Designing a minibinder against a viral glycosyltransferase

The target is a glycosyltransferase from a viral metagenome, possibly a single domain of it.

Target sequence: MTKIPKQIIQTSIYKQPQYVIDMLKYHAPDWEYKHFTDKEIVQYFINHPIPEFPNIINRFWKIKRGEHKADLFRYYILYNEGGVYIDSDAMLKQNLDNIAKEYEYFSVNSYLEGTVFQGFLGAMPHNQIIYKALKDVYEINNDYLTEHYYVLTSNMYLFVHNNLYDFEYKLYRELKSDHEKACTVNDKNEIILIHYWKDKVIPNILDTKTSDEMRENSLSAHI

Starting binder: MVDFSNLTEEEYEEMLEELLEQLDERFDRLEDNDDDDDALEEFEEFLEELDEFLEARREFLRRQ

In silico complex, binder last:
């Protein structure tokens, strides 16, 4: 029985095209889909105050980098409601039930040593790792955050790896292809998520490459 | 800065509706005029006011 609440959360400037929704429905048919623009994020904060984190709207706005704004929101909603956050330009490659299983938390160790990829993150409500991450982004000095782009992902790595937790959790791995594309893989090296780092142009959902094809393309680009 | 204490329940709900309308309008203005420093400053001041309102409304509801 899946422990993580069955909702998928995405953020982006514009609503997602239907092929993204169709892809999510194919791989996560029992999961509710929630998408948030910046205005909808502010509306979420209005409707879901967390007493420990007052003035959250002003905090969200004053964070300079969009990536860090997204971190604040994803930690906030995952802490409040649980679910799975998926980057707006990512593609699931396996059934989400098989990825979430009975874990109370999952994340992806980045190919950048000592950091967590923030684009694929699942948690139960009030998960302690998410709490630490939320408190971190809420409290960190704004100038320091702006100047240290990776500080949140590095701290998340420490929260995951330097503590013992009483819940079952999973740390997947990010692999990077030579075409600057990245993917998340499981312990069998099967691709579970494709990351779209540069190309926001829509891939054909039915025309997907295998992990071997991605690795071969990566190796030939290095030559 | 408006004092949001001591409103009635109806007044809190009317003001919330007004602030949500302003939020929508101010987002639209920023999207249409992304280089307007005055609009950005006014929006930032609005967000501070909105946070203060929400805190006052939360205290009112807690007392109910």

All structures and outcomes here are computed by a prediction model, and real binding may differ.

What happens when the binder's leucine 20 changes to tryptophan and leucine 47 to tyrosine? Leu20 rests against target Ile46, and Leu47 against target Ile57 and Trp61. The modelled interface deteriorates sharply, and the binder has no reliable placement. Either larger ring may crowd the interface, but their effects cannot be separated.

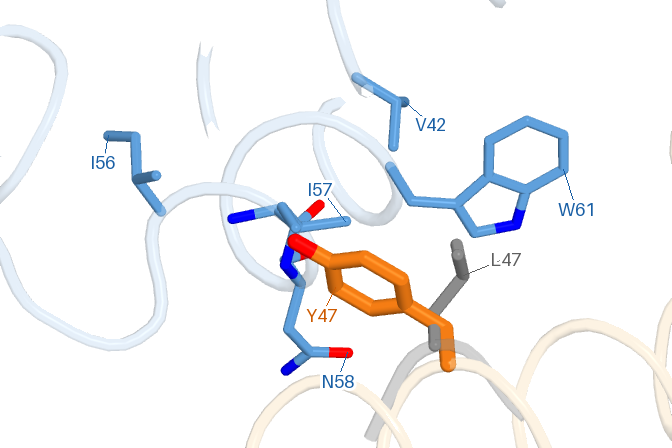
Leucine 47 to tyrosine, overlaid on the earlier pose near target Ile57 and Trp61, with the old side chain gray, the new one orange and target residues blue. Here and below, any dashes link polar atoms that lie close in one sampled model; the text follows the consensus of the predictions, so the two can differ.

How does the binder fare with leucine 20 to lysine, at the same contact with target Ile46? It comes out far ahead in the prediction and becomes the best design so far. Lys20 still lies against Ile46 and adds a hydrogen bond to target Asn47. Its carbon chain and polar tip probably suit a spot where nonpolar and polar surfaces meet.

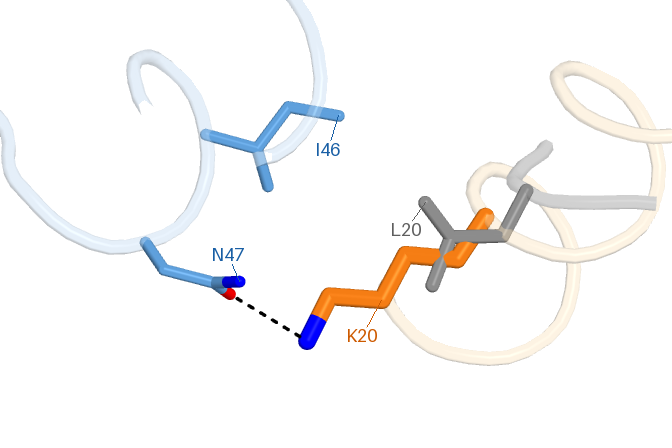
Leucine 20 to lysine, with target Ile46 and Asn47.

With Lys20 carried forward, what follows from leucine 54 to phenylalanine? Binder Leu54 also touches target Ile46. The variant ranks far worse. Phe54 keeps that contact, but binder Leu47 loses target Ile57, Leu50 loses Ile46, and other contacts rearrange. The ring seems to disturb how the second helix sits.

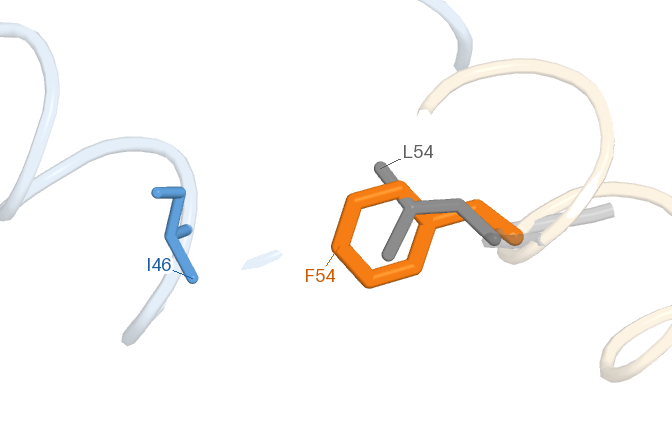
Leucine 54 to phenylalanine beside target Ile46, with the old binder overlaid on the new pose.

What about glutamate 21 to alanine, at a binder position with no lasting target contact? The ranking is essentially unchanged, and the substitution is not kept. Ala21 makes no steady contact either.

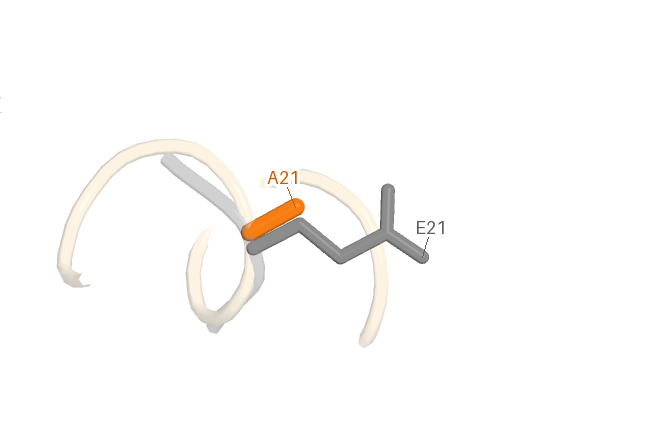
Glutamate 21 to alanine, with no target residue close enough to draw.

Suppose the binder's phenylalanines 27 and 43 both change to tryptophan? Phe27 touches target Asp38, Lys39, Val42 and Trp61, while Phe43 meets Trp61. The pair is predicted to bind much worse. Binder Trp43 retains its partner, but Trp27 loses target Trp61, and binder Asp51 no longer packs against target Ile57. Added bulk at either position may shift the fit.

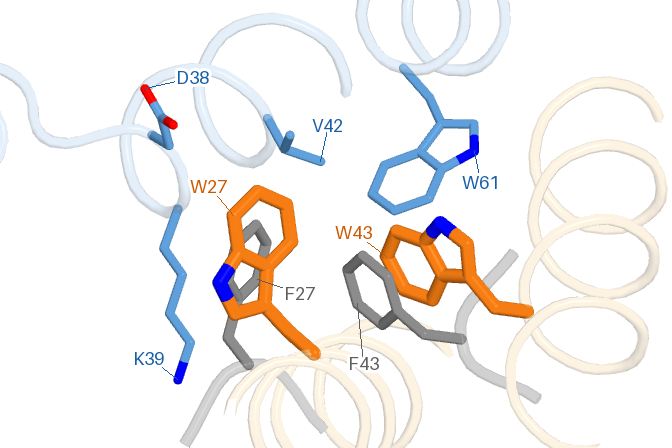
Phenylalanines 27 and 43 to tryptophan, with target Asp38, Lys39, Val42 and Trp61.

How does the next round go, with phenylalanine 43 to tyrosine and leucine 50 to isoleucine? Binder Phe43 leans on target Trp61, and Leu50 on target Ile46 and Ile57. The design falls far behind in the prediction, with no dependable pose. A hydroxyl in a nonpolar contact, or branching close to the helix backbone, could be responsible.

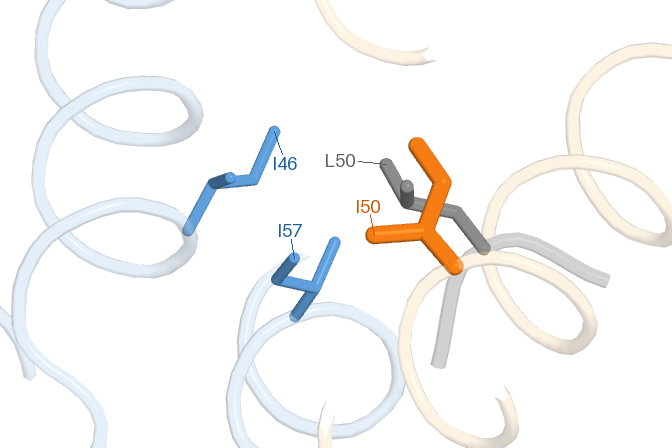
Leucine 50 to isoleucine, with target Ile46 and Ile57.

What results from pairing glutamate 21 to alanine with aspartate 24 to valine? Binder Glu21 has no steady partner, whereas Asp24 forms a salt bridge with target Lys39. The variant ranks worse. Val24 only grazes target Lys39 and Gln43. Since Ala21 alone made little difference, replacing the charged Asp24 is the likely cause.

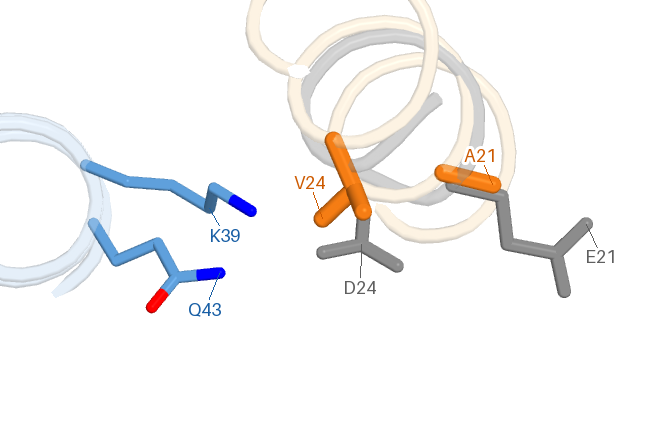
Aspartate 24 to valine and glutamate 21 to alanine, with target Lys39 and Gln43.

Where does aspartate 32 to glutamate leave the binder? Asp32 has no persistent contact with the target. The prediction holds about level, and Asp32 stays. Glutamate preserves the charge and likewise finds no partner.

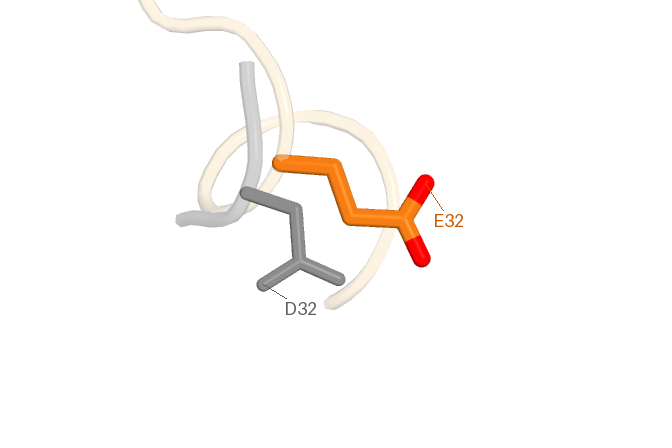
Aspartate 32 to glutamate, with no target residue within drawing range.

What comes of leucine 23 to methionine together with arginine 58 to leucine? Binder Leu23 touches target Val42, and Arg58 just brushes target Pro51 and Pro54. The modelled interface improves, making this the best design so far. Met23 reaches target Val42, Gln43 and Ile46, while Leu58 settles against target Pro49 and Pro51. Broader nonpolar packing at either site may outweigh the loss of binder Asp24's salt bridge and Phe27's contact with Val42.

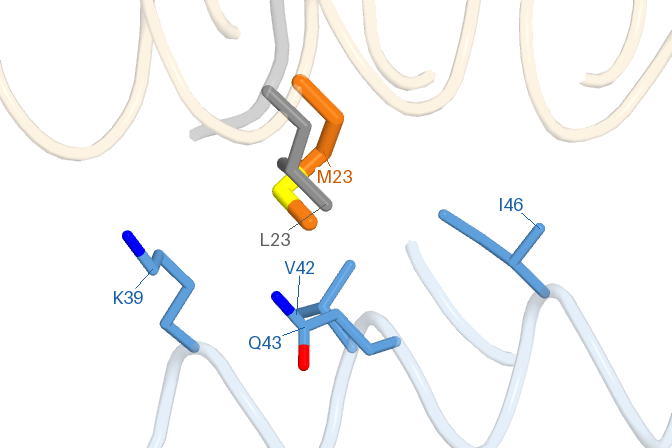
Leucine 23 to methionine, with target Lys39, Val42, Gln43 and Ile46.

Building on that design, what does aspartate 51 to asparagine do? Binder Asp51 lies against target Asn55 and Ile57 and hydrogen-bonds to the backbone of Ile57 and Asn58. Predicted binding is much worse. Asn51 contacts only Asn55, forming a hydrogen bond there, and binder Leu47 and Leu50 both lose Ile57. A carboxylate accepts hydrogen bonds from backbone NH groups through both oxygens, an anchor the amide probably cannot reproduce.

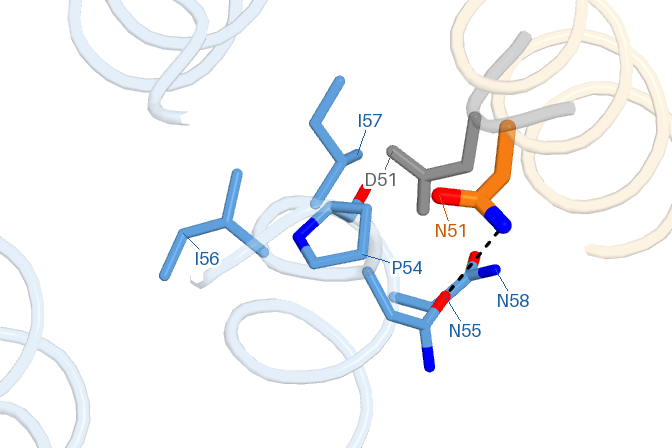
Aspartate 51 to asparagine, with target Pro54 through Asn58.

And glutamate 44 to valine with glutamate 48 to aspartate? Binder Glu44 packs against target Trp61 and hydrogen-bonds to it, while Glu48 now only skims target Asn58 and Lys62. This combination ranks far worse. Asp48 gains a hydrogen bond to Asn58, but Val44 scarcely reaches Asn58 or Trp61, and binder Phe27 loses Trp61. A looser hold on that ring is a plausible explanation, though neither substitution is tested alone.

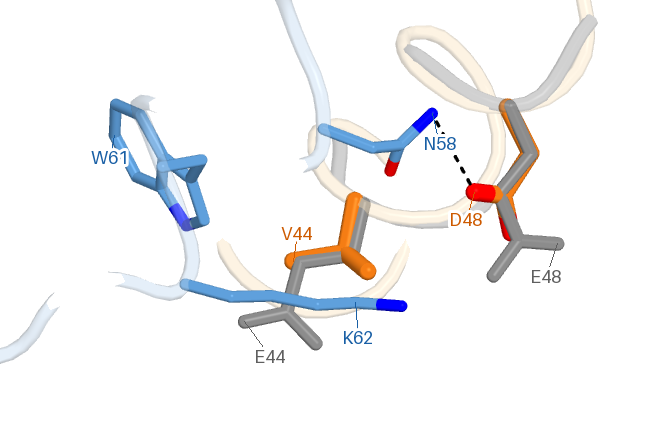
Glutamate 44 to valine and glutamate 48 to aspartate, with target Asn58, Trp61 and Lys62.

What is the effect of leucine 16 to tyrosine plus methionine 23 to phenylalanine? Binder Leu16 hardly reaches target Ile46, and Met23 covers target Val42, Gln43 and Ile46. The variant comes out ahead in the prediction and is now the best design so far. Tyr16 packs against Ile46 and hydrogen-bonds to its backbone and to target Asn47, while binder Lys20 gives up its own bond to Asn47. Phe23 extends its coverage to target Lys39, and binder Glu55 meets target Pro54. Either ring may help by covering more of the target's helix.

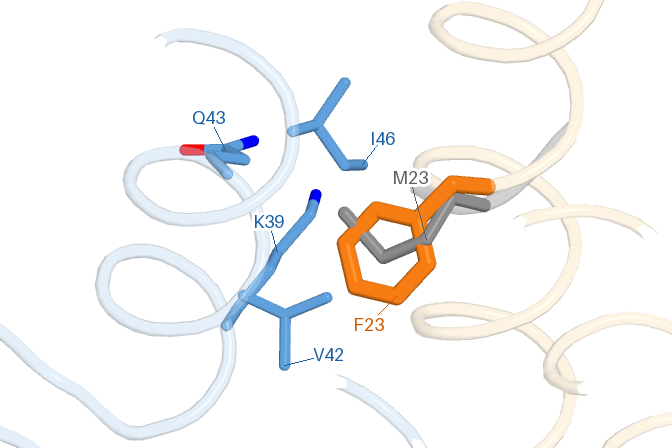
Methionine 23 to phenylalanine, with target Lys39, Val42, Gln43 and Ile46.

With Tyr16 and Phe23 retained, how does phenylalanine 4 to tyrosine compare? Phe4 sits in a binder loop without steady target contact. The ranking barely moves, so Phe4 remains. The added hydroxyl finds no lasting partner on the target.

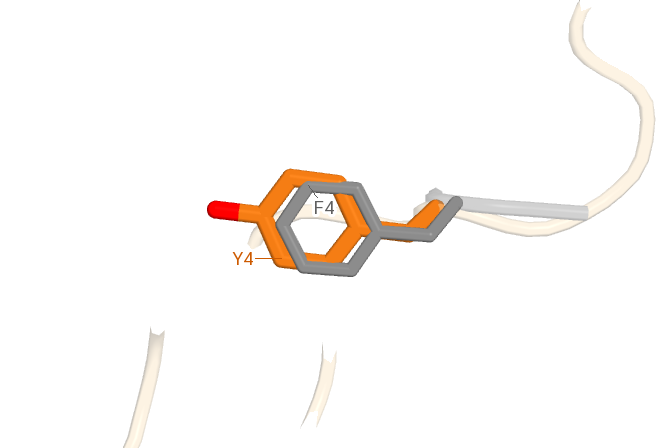
Phenylalanine 4 to tyrosine, with no target residue near enough to show.

What if glutamate 48 changes to valine? Binder Glu48 makes only glancing contact with target Asn58 and Lys62. The modelled interface is about as good as before, and the change is not adopted. Val48 just grazes Asn58. The charge here seems dispensable, which points toward Val44 in the earlier pair without clearing Asp48.

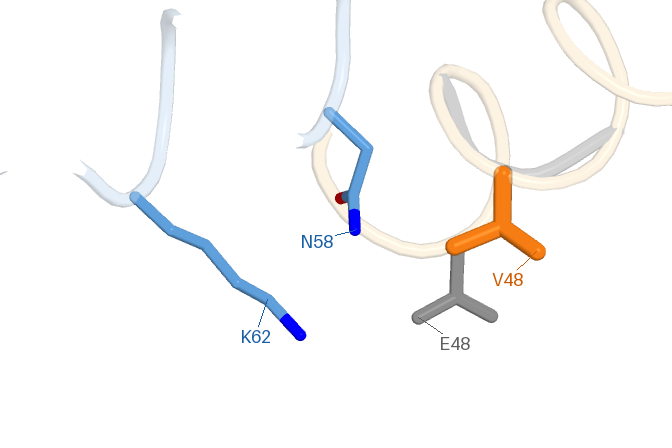
Glutamate 48 to valine, with target Asn58 and Lys62.

How do tyrosine 12 to phenylalanine and arginine 62 to alanine play out? Neither binder residue consistently touches the target. The variant ranks about the same and is set aside. Both replacements also stay out of the interface.

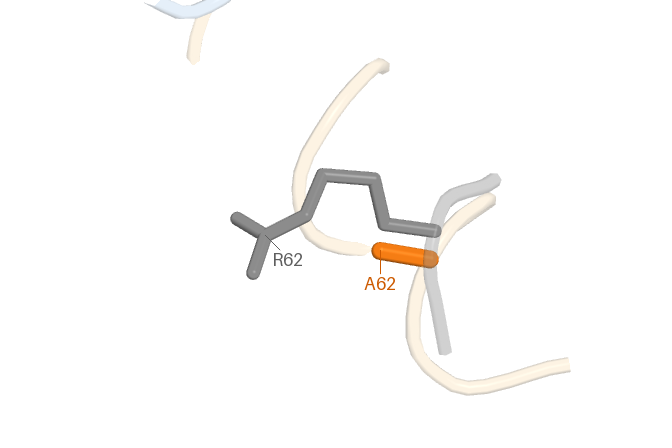
Arginine 62 to alanine, with no target residue close enough to appear.

What happens in a round with glutamate 17 to proline and aspartate 34 to proline? Glu17 is in the binder's first helix and Asp34 in a loop, both without steady target contact. The design is predicted to bind far worse. Neither proline engages the target, and the hydrogen bond to target Asn47 passes from binder Tyr16 back to Lys20. That swap explains little. Proline may distort the helix, where it lacks the backbone NH needed for hydrogen bonding, or constrain the loop.

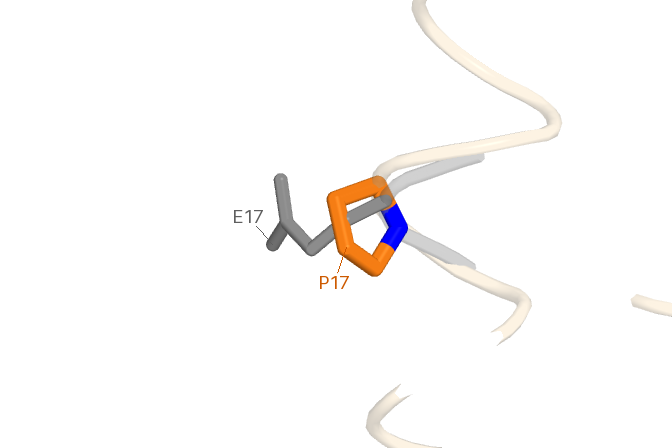
Glutamate 17 to proline, with no target residue close enough to draw.

What about tyrosine 16 to glycine with aspartate 51 to leucine? Binder Tyr16 engages target Ile46 and Asn47, and Asp51 engages target Asn55, Ile57 and Asn58. The modelled interface deteriorates greatly, leaving no trustworthy pose. Both substitutions remove side chains that hydrogen-bond to the target's backbone, and either loss might suffice.

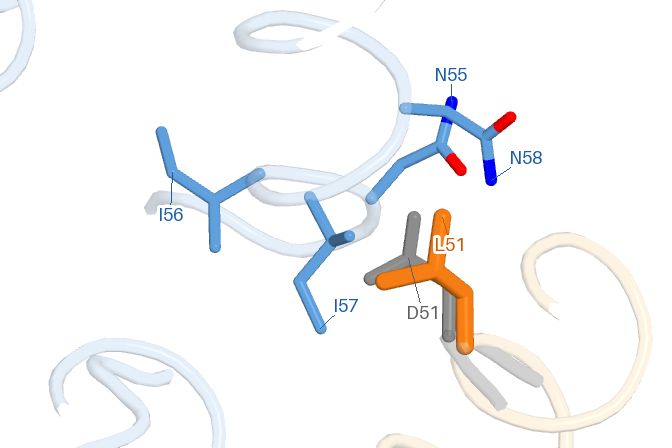
Aspartate 51 to leucine, overlaid on the earlier pose with target Asn55 through Asn58.

The best design overall carries Tyr16, Lys20, Phe23 and Leu58. It ranks far better than the start and has a confidently predicted interface.

Final sequence: MVDFSNLTEEEYEEMYEELKEQFDERFDRLEDNDDDDDALEEFEEFLEELDEFLEARLEFLRRQ

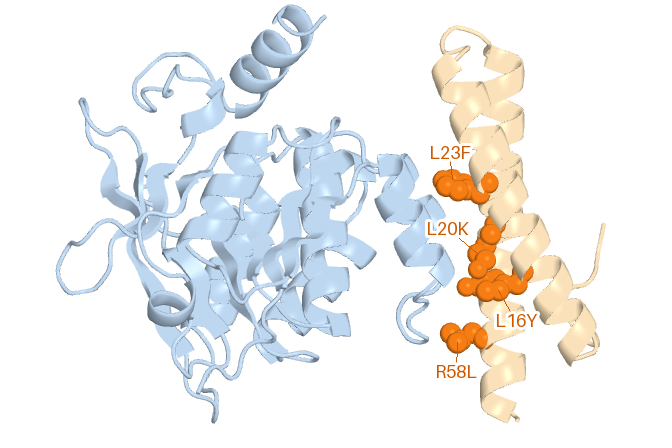
The final complex, with the target pale blue, the binder pale orange and side chains that differ from the start as orange spheres.

Along the target's helix from Asp38 to Asn47, the predictions favor nonpolar packing edged with polar groups. On the binder, that means lysine at 20, the clearest single gain, tyrosine at 16 and phenylalanine at 23, which arrived together, phenylalanine at 27, and aspartate rather than valine at 24. Leucine at 58, also introduced in a pair, covers the target's loop prolines.

Around target Ile46, Ile57 and Trp61, they favor keeping binder Phe43, Leu47, Leu50 and Leu54, with Glu44 hydrogen-bonding to Trp61 and, especially, Asp51 anchored to the target's backbone. They argue against neutralizing Asp51 or enlarging Leu54 and, on evidence from paired substitutions only, against bigger rings at 27, 43 and 47, isoleucine at 50, and prolines at 17 and 34.